Substitutions in an antibody against a Lentilactobacillus CSD domain-containing protein

The target is a CSD domain-containing protein from Lentilactobacillus, or possibly one domain of it.

Target sequence: MLYGTIKTYNAKNGFGFIDQDEGDTLFFFKNAFHEEDYRRIQPGAKVSFVVVEGQKGPQAAKGQIVDD

Starting antibody Fv, with each chain numbered sequentially: VH: QVQLVQSGAEVKKPGASVKVSCKASGYTFTEFDINWMRQAPGQGLEWMGWITPILRTAKYADKFQGRVTFTLDTSISTAYMELSRLRSDDTAVYYCARELGYQFEFEYWGQGTLVTVSS VL: DVVMTQSPLSLPVTLGQPASISCRSSQSFLNSDGNSNLHWYLQKPGQSPQLLIYKLSNRASGVPDRFSGSGSGTDFTLKISRVEAEDVGVYYCMQVLQVPVTFGQGTKLEIK

In silico complex, binder last:
């Protein structure tokens, strides 16, 4: 699992970007997360994920909100 | 209220370059990708590539690789397309378009910029 | 490259009648996830293209419900249940299954 912090999230259109703890800014769709977590997807949220190859390049998958 | 306003028509000679601007308003410029298309007179649409403003990364259709460059000025919410070594078959209306959701859903389009290449 | 072939290329329609535009791809979209890689645009006379249908069947903002999209595999269809005068223009399908993104050649809808 990799870790990062949500940088931007467009809730209307269901996508955003993660600032990785180690690595480049990473694209994600909201469906990288479980539906129960959708309301918790917001700038500043800490997350874990894996990187997969998407249509436009690397993106997050298997996203989880990391609780304090 | 989302609006993309492009620069005016250009007339160029073969071998020259052209730079078309696309000024965005009504949304957060860095949140959405900008794509470029062109349409030769009386013809269909052709995709040229895209730029992701938050990453400052651009990708180009293979046909244009080496001749086209996409750039940004985020301080004025403006995207640019520069096409070099122009040929007569580059005569077209050039469009910028903003995506809806990162899957090439071109929701908003600029008004188009006619570029005429003639000797 | 994926080639998108539209038919008919010219579509004269009587006001109030239904219209149907076909778009066929050179490669199968294979499954339900792949089938959503298709968008439709309308270019009205003298205007820029406008998004009409995205991800196979979703209407863009402001698009009336008389427009619908469907299809699977290689065959996709845009339907207009009752054509109105404002529907005149050229309709394009566009595949986003793979880069380069490619458009169909266009279908010109006119009122006869």
């Amino acid at each position: 699992m990799l870790y990062g912090t949500i940088k931007t999230y467009n809730a209307k259109n269901g996508f955003g970007f993660i600032d990785q703890d180690e690595g480049d800014t990473l694209f994600f769709f909201k469906n990288a997360f479980h539906e129960e977590d959708y309301r918790r997807i917001q700038p500043g949220a800490k997350v874990s994920f894996v990187v997969v190859e998407g249509q436009k390049g690397p993106q997050a998958a298997k996203g989880q909100i990391v609780d304090d | 209220q989302v609006q993309l306003v492009q620069s005016g028509a250009e007339v160029k000679k073969p071998g020259a370059s052209v730079k078309v601007s696309c000024k965005a308003s009504g949304y957060t410029f860095t949140e959405f990708d900008i794509n470029w298309m062109r349409q030769a007179p009386g013809q269909g649409l052709e995709w040229m590539g895209w730029i992701t403003p938050i990453l400052r990364t651009a990708k180009y259709a293979d046909k244009f690789q080496g001749r086209v460059t996409f750039t940004l000025d985020t301080s004025i919410s403006t995207a640019y397309m520069e096409l070099s070594r122009l040929r007569s078959d580059d005569t077209a209306v050039y469009y910028c378009a903003r995506e809806l959701g990162y899957q090439f859903e071109f929701e908003y389009w600029g008004q188009g910029t006619l570029v005429t290449v003639s000797s | 490259d994926v080639v998108m072939t539209q038919s008919p290329l010219s579509l004269p329609v009587t006001l109030g009648q239904p219209a149907s535009i076909s778009c066929r791809s050179s490669q199968s979209f294979l499954n339900s996830d792949g089938n959503s890689n298709l968008h439709w645009y309308l270019q009205k006379p003298g205007q820029s293209p406008q998004l009409l249908i995205y991800k196979l069947s979703n209407r863009a903002s402001g698009v009336p419900d008389r427009f619908s999209g469907s299809g699977s595999g290689t065959d996709f269809t845009l339907k207009i249940s009752r054509v109105e005068a404002e529907d005149v223009g050229v309709y394009y399908c566009m595949q986003v299954l793979q880069v380069p993104v490619t458009f169909g050649q266009g279908t010109k809808l006119e009122i006869k």

All structures and binding effects described here are computed, not measured.

The first mutant carries heavy I54→Y in CDR-H2. Its predicted interaction with the target suffers greatly relative to the starting design, which remains the reference. The isoleucine rests against target K7, T8 and F17, whereas the mutant cannot be placed reliably. The larger ring may be hard to accommodate in these surroundings.

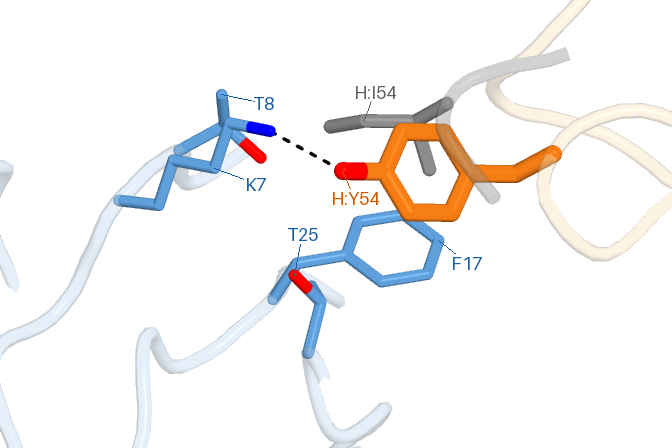
Heavy I54→Y, with the old side chain in gray, the new one in orange, and target K7, T8, F17 and T25 in blue. Each close-up shows one of several predicted models, with close polar atoms joined by dashes; some don't hold up in repeat predictions, and the text doesn't count them.

The next mutant combines heavy T52→M and I54→Y in CDR-H2 with light V96→T in CDR-L3. The computed effect is highly unfavorable for binding. In the reference, both heavy residues touch target F17, and the light V96 backbone hydrogen-bonds to target Q55. No dependable complex emerges, so the added substitutions fail to rescue the tyrosine.

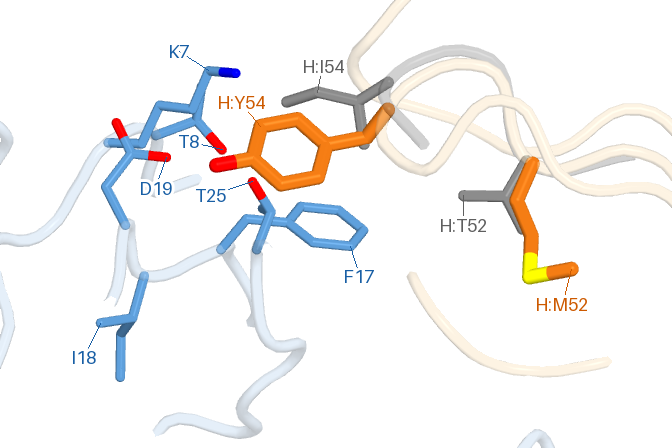
Heavy I54→Y and T52→M, overlaid on the reference pose near target K7, T8, F17 and T25.

After heavy Y102→F in CDR-H3, binding is predicted to be much weaker. The tyrosine lies against target F17, F27 and K56. Only its hydroxyl is removed, yet the antibody's placement becomes uncertain, leaving no new contacts to explain the loss.

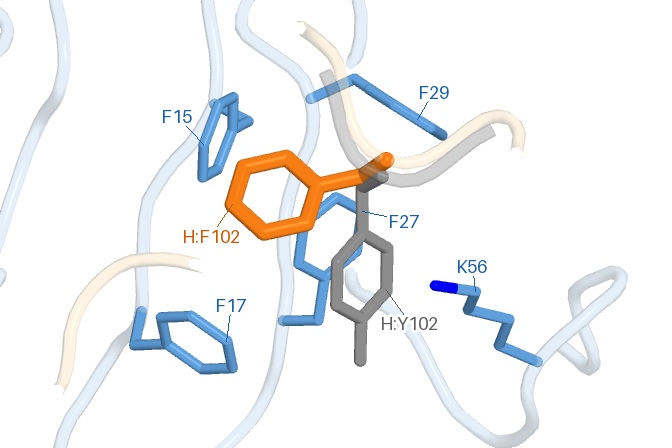
Heavy Y102→F, overlaid on the reference pose among target F15, F17, F27, F29 and K56.

With heavy T52→R in CDR-H2, the modelled interaction benefits greatly. Arginine touches target F17 as threonine did, although it brings a positive charge close to target K56. Elsewhere, heavy E31 gains contact with target F15, heavy Y102 trades target K56 for F29, and the light L97 backbone hydrogen-bonds to target Q55, while heavy L55 leaves target F17. Arginine's flat, charged tip suits aromatic rings, and this, together with the surrounding adjustments, may outweigh the repulsion. This mutant becomes the reference.

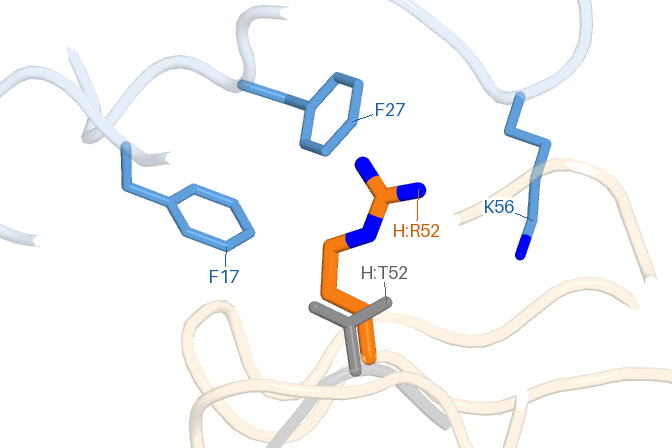
Heavy T52→R beside target F17, F27 and K56.

Heavy G101→W in CDR-H3 has an unfavorable effect on predicted binding. Glycine only grazes target F15 and F29, while tryptophan settles against target K12 and N13. Heavy F32 also gains target N13, but heavy E31 loses target F15 and heavy Y102 loses target F17. The new contacts appear to be a poor exchange for those on the aromatic surface.

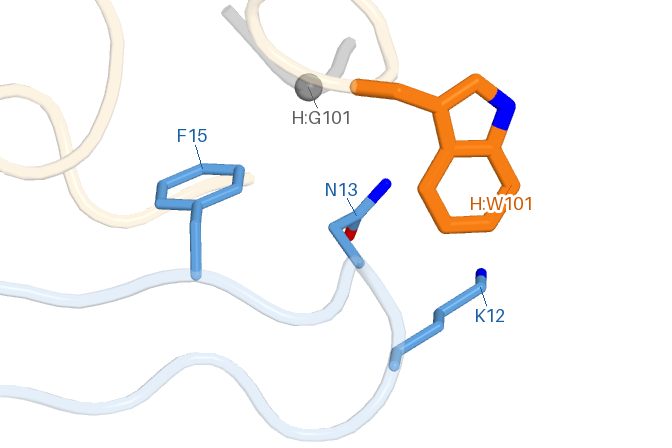
Heavy G101→W with target K12, N13 and F15.

Binding after heavy G101→E, at the same site, is expected to be weaker. Glutamate makes only glancing contact with target N13 and F29. Again heavy F32 picks up target N13 while heavy E31 loses target F15. Since such different side chains cause a similar shift, the loop may depend on glycine's small size or flexibility.

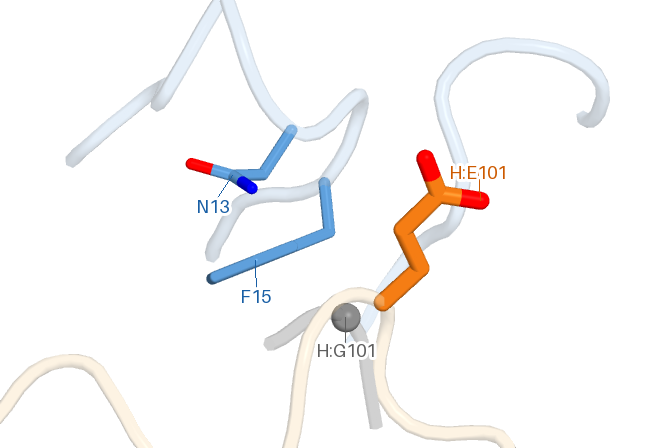
Heavy G101→E with target N13 and F15.

When heavy F32→I is made in CDR-H1, the computed interaction suffers. Both residues lie against target F15, so the contacts alone do not explain the difference. A flat ring may simply fit that phenylalanine better than a branched aliphatic group does.

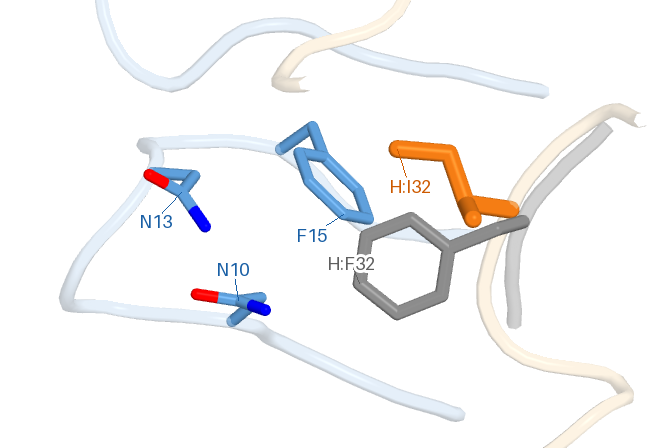
Heavy F32→I near target N10, N13 and F15.

Heavy E31→K in CDR-H1 comes together with heavy Y102→M and F104→D in CDR-H3. The predicted effect is strongly unfavorable for binding. In the reference, heavy E31 hydrogen-bonds to target N10, heavy Y102 spans target F15, F17, F27 and F29, and heavy F104 leans on target Q55 and K56. The mutant has no reliable binding geometry. It reverses a charge and replaces two rings, one with an acid, and no single substitution can be blamed.

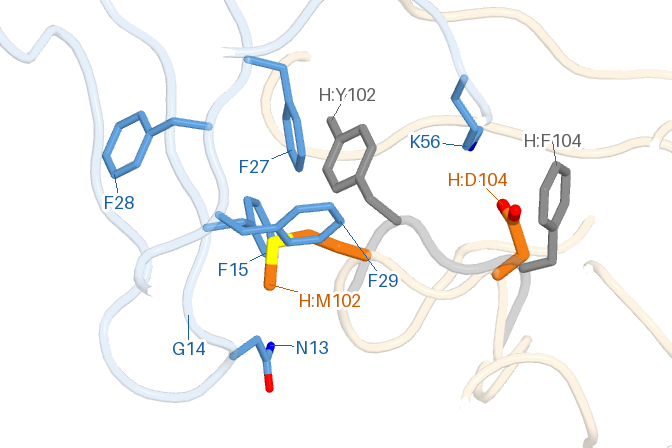
Heavy Y102→M and F104→D, overlaid on the reference pose near target F15, F27, F29 and K56.

After heavy E31→W in CDR-H1, modelled binding is weaker. Glutamate touches target N10 and F15 and hydrogen-bonds to the former. Tryptophan meets target T8 and N10 but gives up both the hydrogen bond and the contact with target F15, suggesting that a polar partner is worth more here than extra surface.

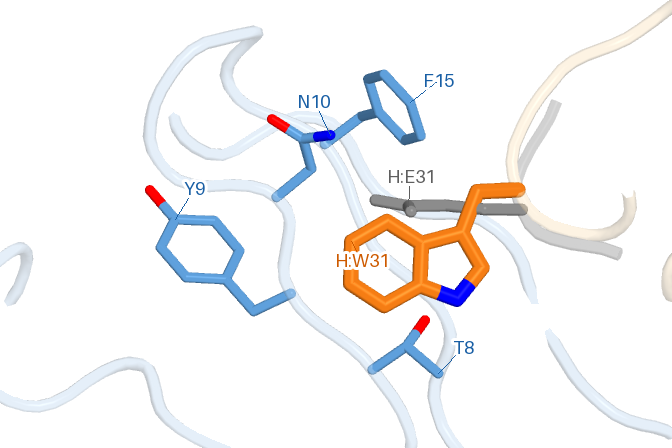
Heavy E31→W beside target T8, Y9, N10 and F15.

The predicted interaction between the target and the heavy W50→P mutant suffers severely. This CDR-H2 position touches target K56 before and after, so a lost partner is not the explanation. Proline offers the lysine far less surface than an indole ring does, and its constrained backbone may also disturb the base of the loop.

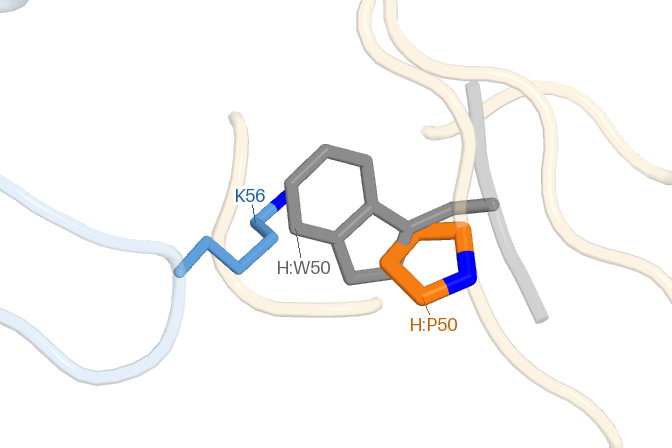
Heavy W50→P next to target K56.

For heavy I54→W in CDR-H2, the computed effect on binding is very unfavorable. Isoleucine contacts target K7 and F17 in the current reference, and tryptophan keeps both while adding target T8. The contacts therefore do not account for the drop, though the bulky double ring may fit awkwardly. Touching more of the target need not improve a design.

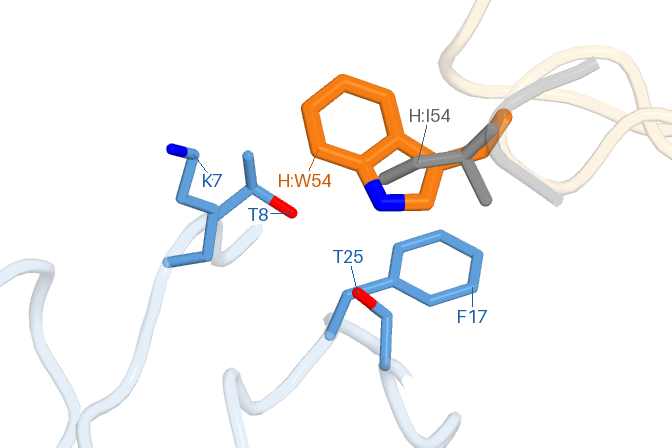
Heavy I54→W with target K7, T8, F17 and T25.

Binding after light Q98→N in CDR-L3 is predicted to be about the same, and the reference stays. Either amide just brushes target Q55, so shortening the side chain probably changes little at the interface.

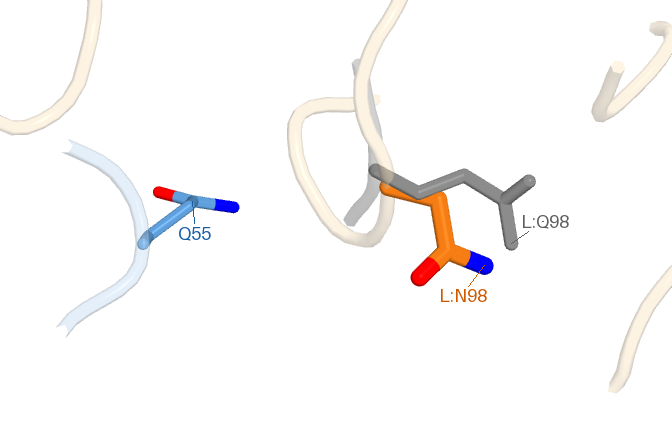
Light Q98→N near target Q55.

Heavy I54→Y is now made in the reference carrying heavy R52. The modelled interaction benefits. Where isoleucine touches target K7 and F17, tyrosine lies against target T8, F17 and T25, and heavy L55 regains target F17. This mutant differs from the first one only at heavy position 52, so the tyrosine's value depends on that neighbor. Perhaps arginine seats the loop so that a single ring fits, even though tryptophan does not. The mutant becomes the reference.

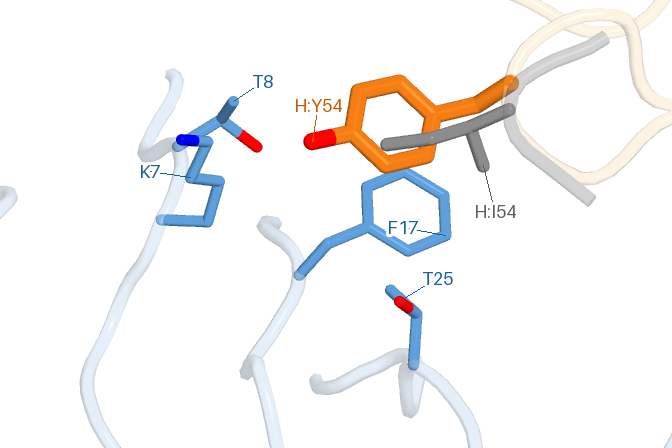
Heavy I54→Y beside target K7, T8, F17 and T25.

The next mutant joins heavy F32→Y in CDR-H1, heavy Y102→M in CDR-H3 and light V99→K in CDR-L3. Their predicted effect is favorable for binding. Heavy Y32 stays against target F15 and adds hydrogen bonds to target N10 and N13, plausibly through its new hydroxyl. The flexible, nonpolar heavy M102 keeps target F15, F27 and F29 but lets go of F17, while heavy R52 gains target F27. Light V99 only skims target Q55, and the lysine replacing it has no lasting contact. The hydrogen bonds are an appealing explanation, but none of these substitutions is tested alone. All three pass into the new reference.

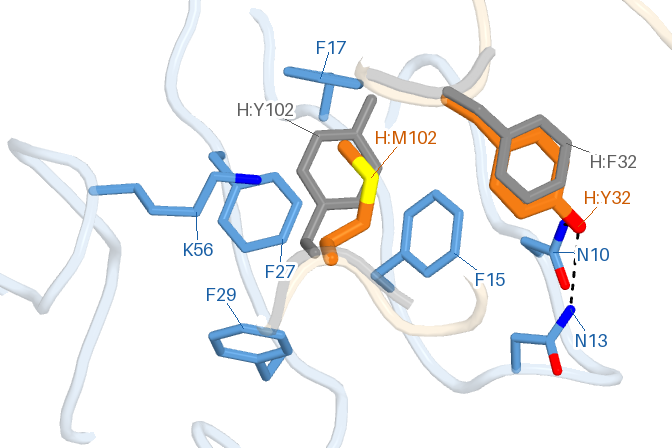
Heavy Y102→M and F32→Y among target N10, N13, F15, F17, F27 and F29.

After heavy E99→H in CDR-H3, binding is expected to be far weaker. The glutamate forms a salt bridge with target K56, and the mutant has no well-defined placement. Histidine is mostly uncharged at neutral pH, so losing that ion pair is the likely cause.

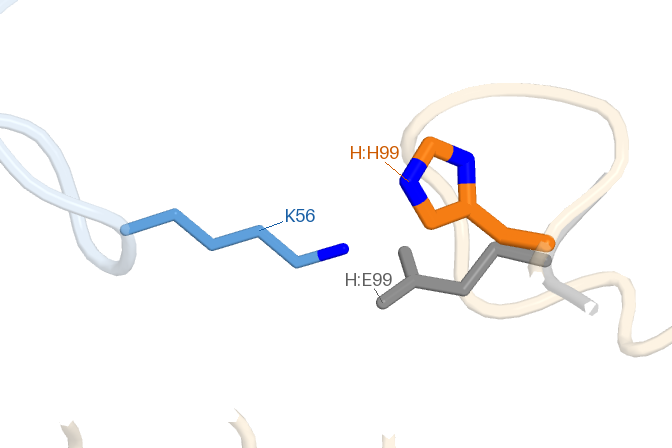
Heavy E99→H next to target K56.

With heavy Y32→A in CDR-H1 plus heavy R52→Y and Y54→K in CDR-H2, the computed interaction suffers greatly. The replaced residues supply hydrogen bonds to target N10 and N13 and together cover target T8, F15, F17, T25 and F27. No trustworthy complex is obtained. Changing so much of this surface probably spoils the fit, but the individual effects cannot be separated.

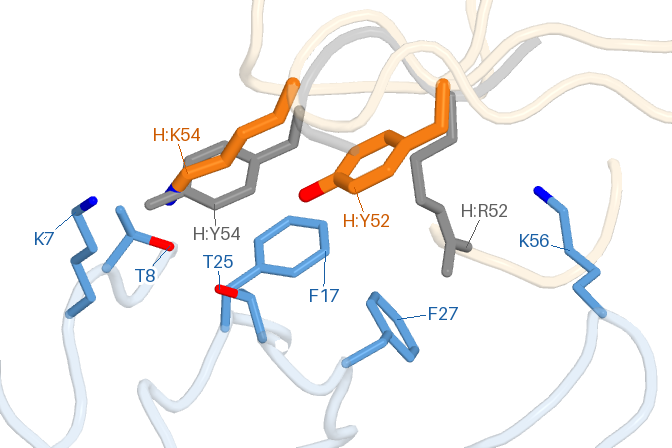
Heavy R52→Y and Y54→K, overlaid on the reference pose near target T8, F17, T25 and F27.

Light N37→Q in CDR-L1 is roughly neutral for predicted binding and is not retained. Both side chains make only faint contact with target Q55, and the extra length apparently brings nothing useful within reach.

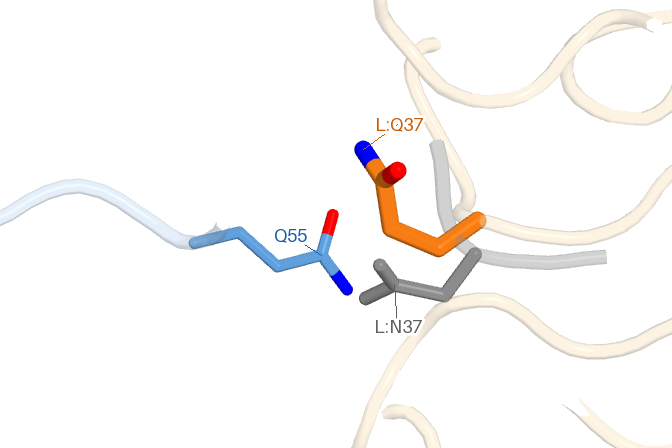
Light N37→Q near target Q55.

The best design overall carries heavy F32→Y, T52→R, I54→Y and Y102→M, along with light V99→K. It is predicted to bind far better than the starting antibody, and its interface is modelled with confidence.

Final sequence: VH: QVQLVQSGAEVKKPGASVKVSCKASGYTFTEYDINWMRQAPGQGLEWMGWIRPYLRTAKYADKFQGRVTFTLDTSISTAYMELSRLRSDDTAVYYCARELGMQFEFEYWGQGTLVTVSS VL: DVVMTQSPLSLPVTLGQPASISCRSSQSFLNSDGNSNLHWYLQKPGQSPQLLIYKLSNRASGVPDRFSGSGSGTDFTLKISRVEAEDVGVYYCMQVLQKPVTFGQGTKLEIK

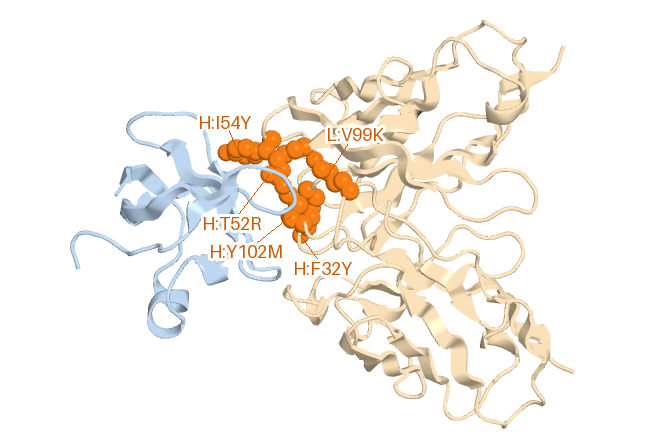
The whole final complex, with the target in pale blue, the antibody in pale orange and the side chains that differ from the start as orange spheres.

The predictions favor a binder that covers the aromatic strand residues F15, F17, F27 and F29 of the target and offers hydrogen bonds at their edge. Arginine at heavy 52 gives the largest single improvement, and tyrosine at heavy 54 helps once that arginine is present. Heavy L55, M102 and Q103 complete the cover, with tyrosine also serving at heavy 102. At the edge, heavy E31 pairs with target N10, and heavy Y32 combines a ring against target F15 with hydrogen bonds to target N10 and N13.

Around the target's loop residue K56, the favored arrangement is acidic side chains at heavy 33 and 99 and aromatic ones at heavy 50 and 104. The light chain adds a backbone hydrogen bond from V96 to target Q55 and tolerates amide swaps at light 37 and 98. The predictions argue against replacing heavy G101 with a bulky or acidic residue and against losing the charge at heavy 99. In the backgrounds tested, they also disfavor tryptophan at heavy 31 or 54, isoleucine at heavy 32, proline at heavy 50 and phenylalanine at heavy 102.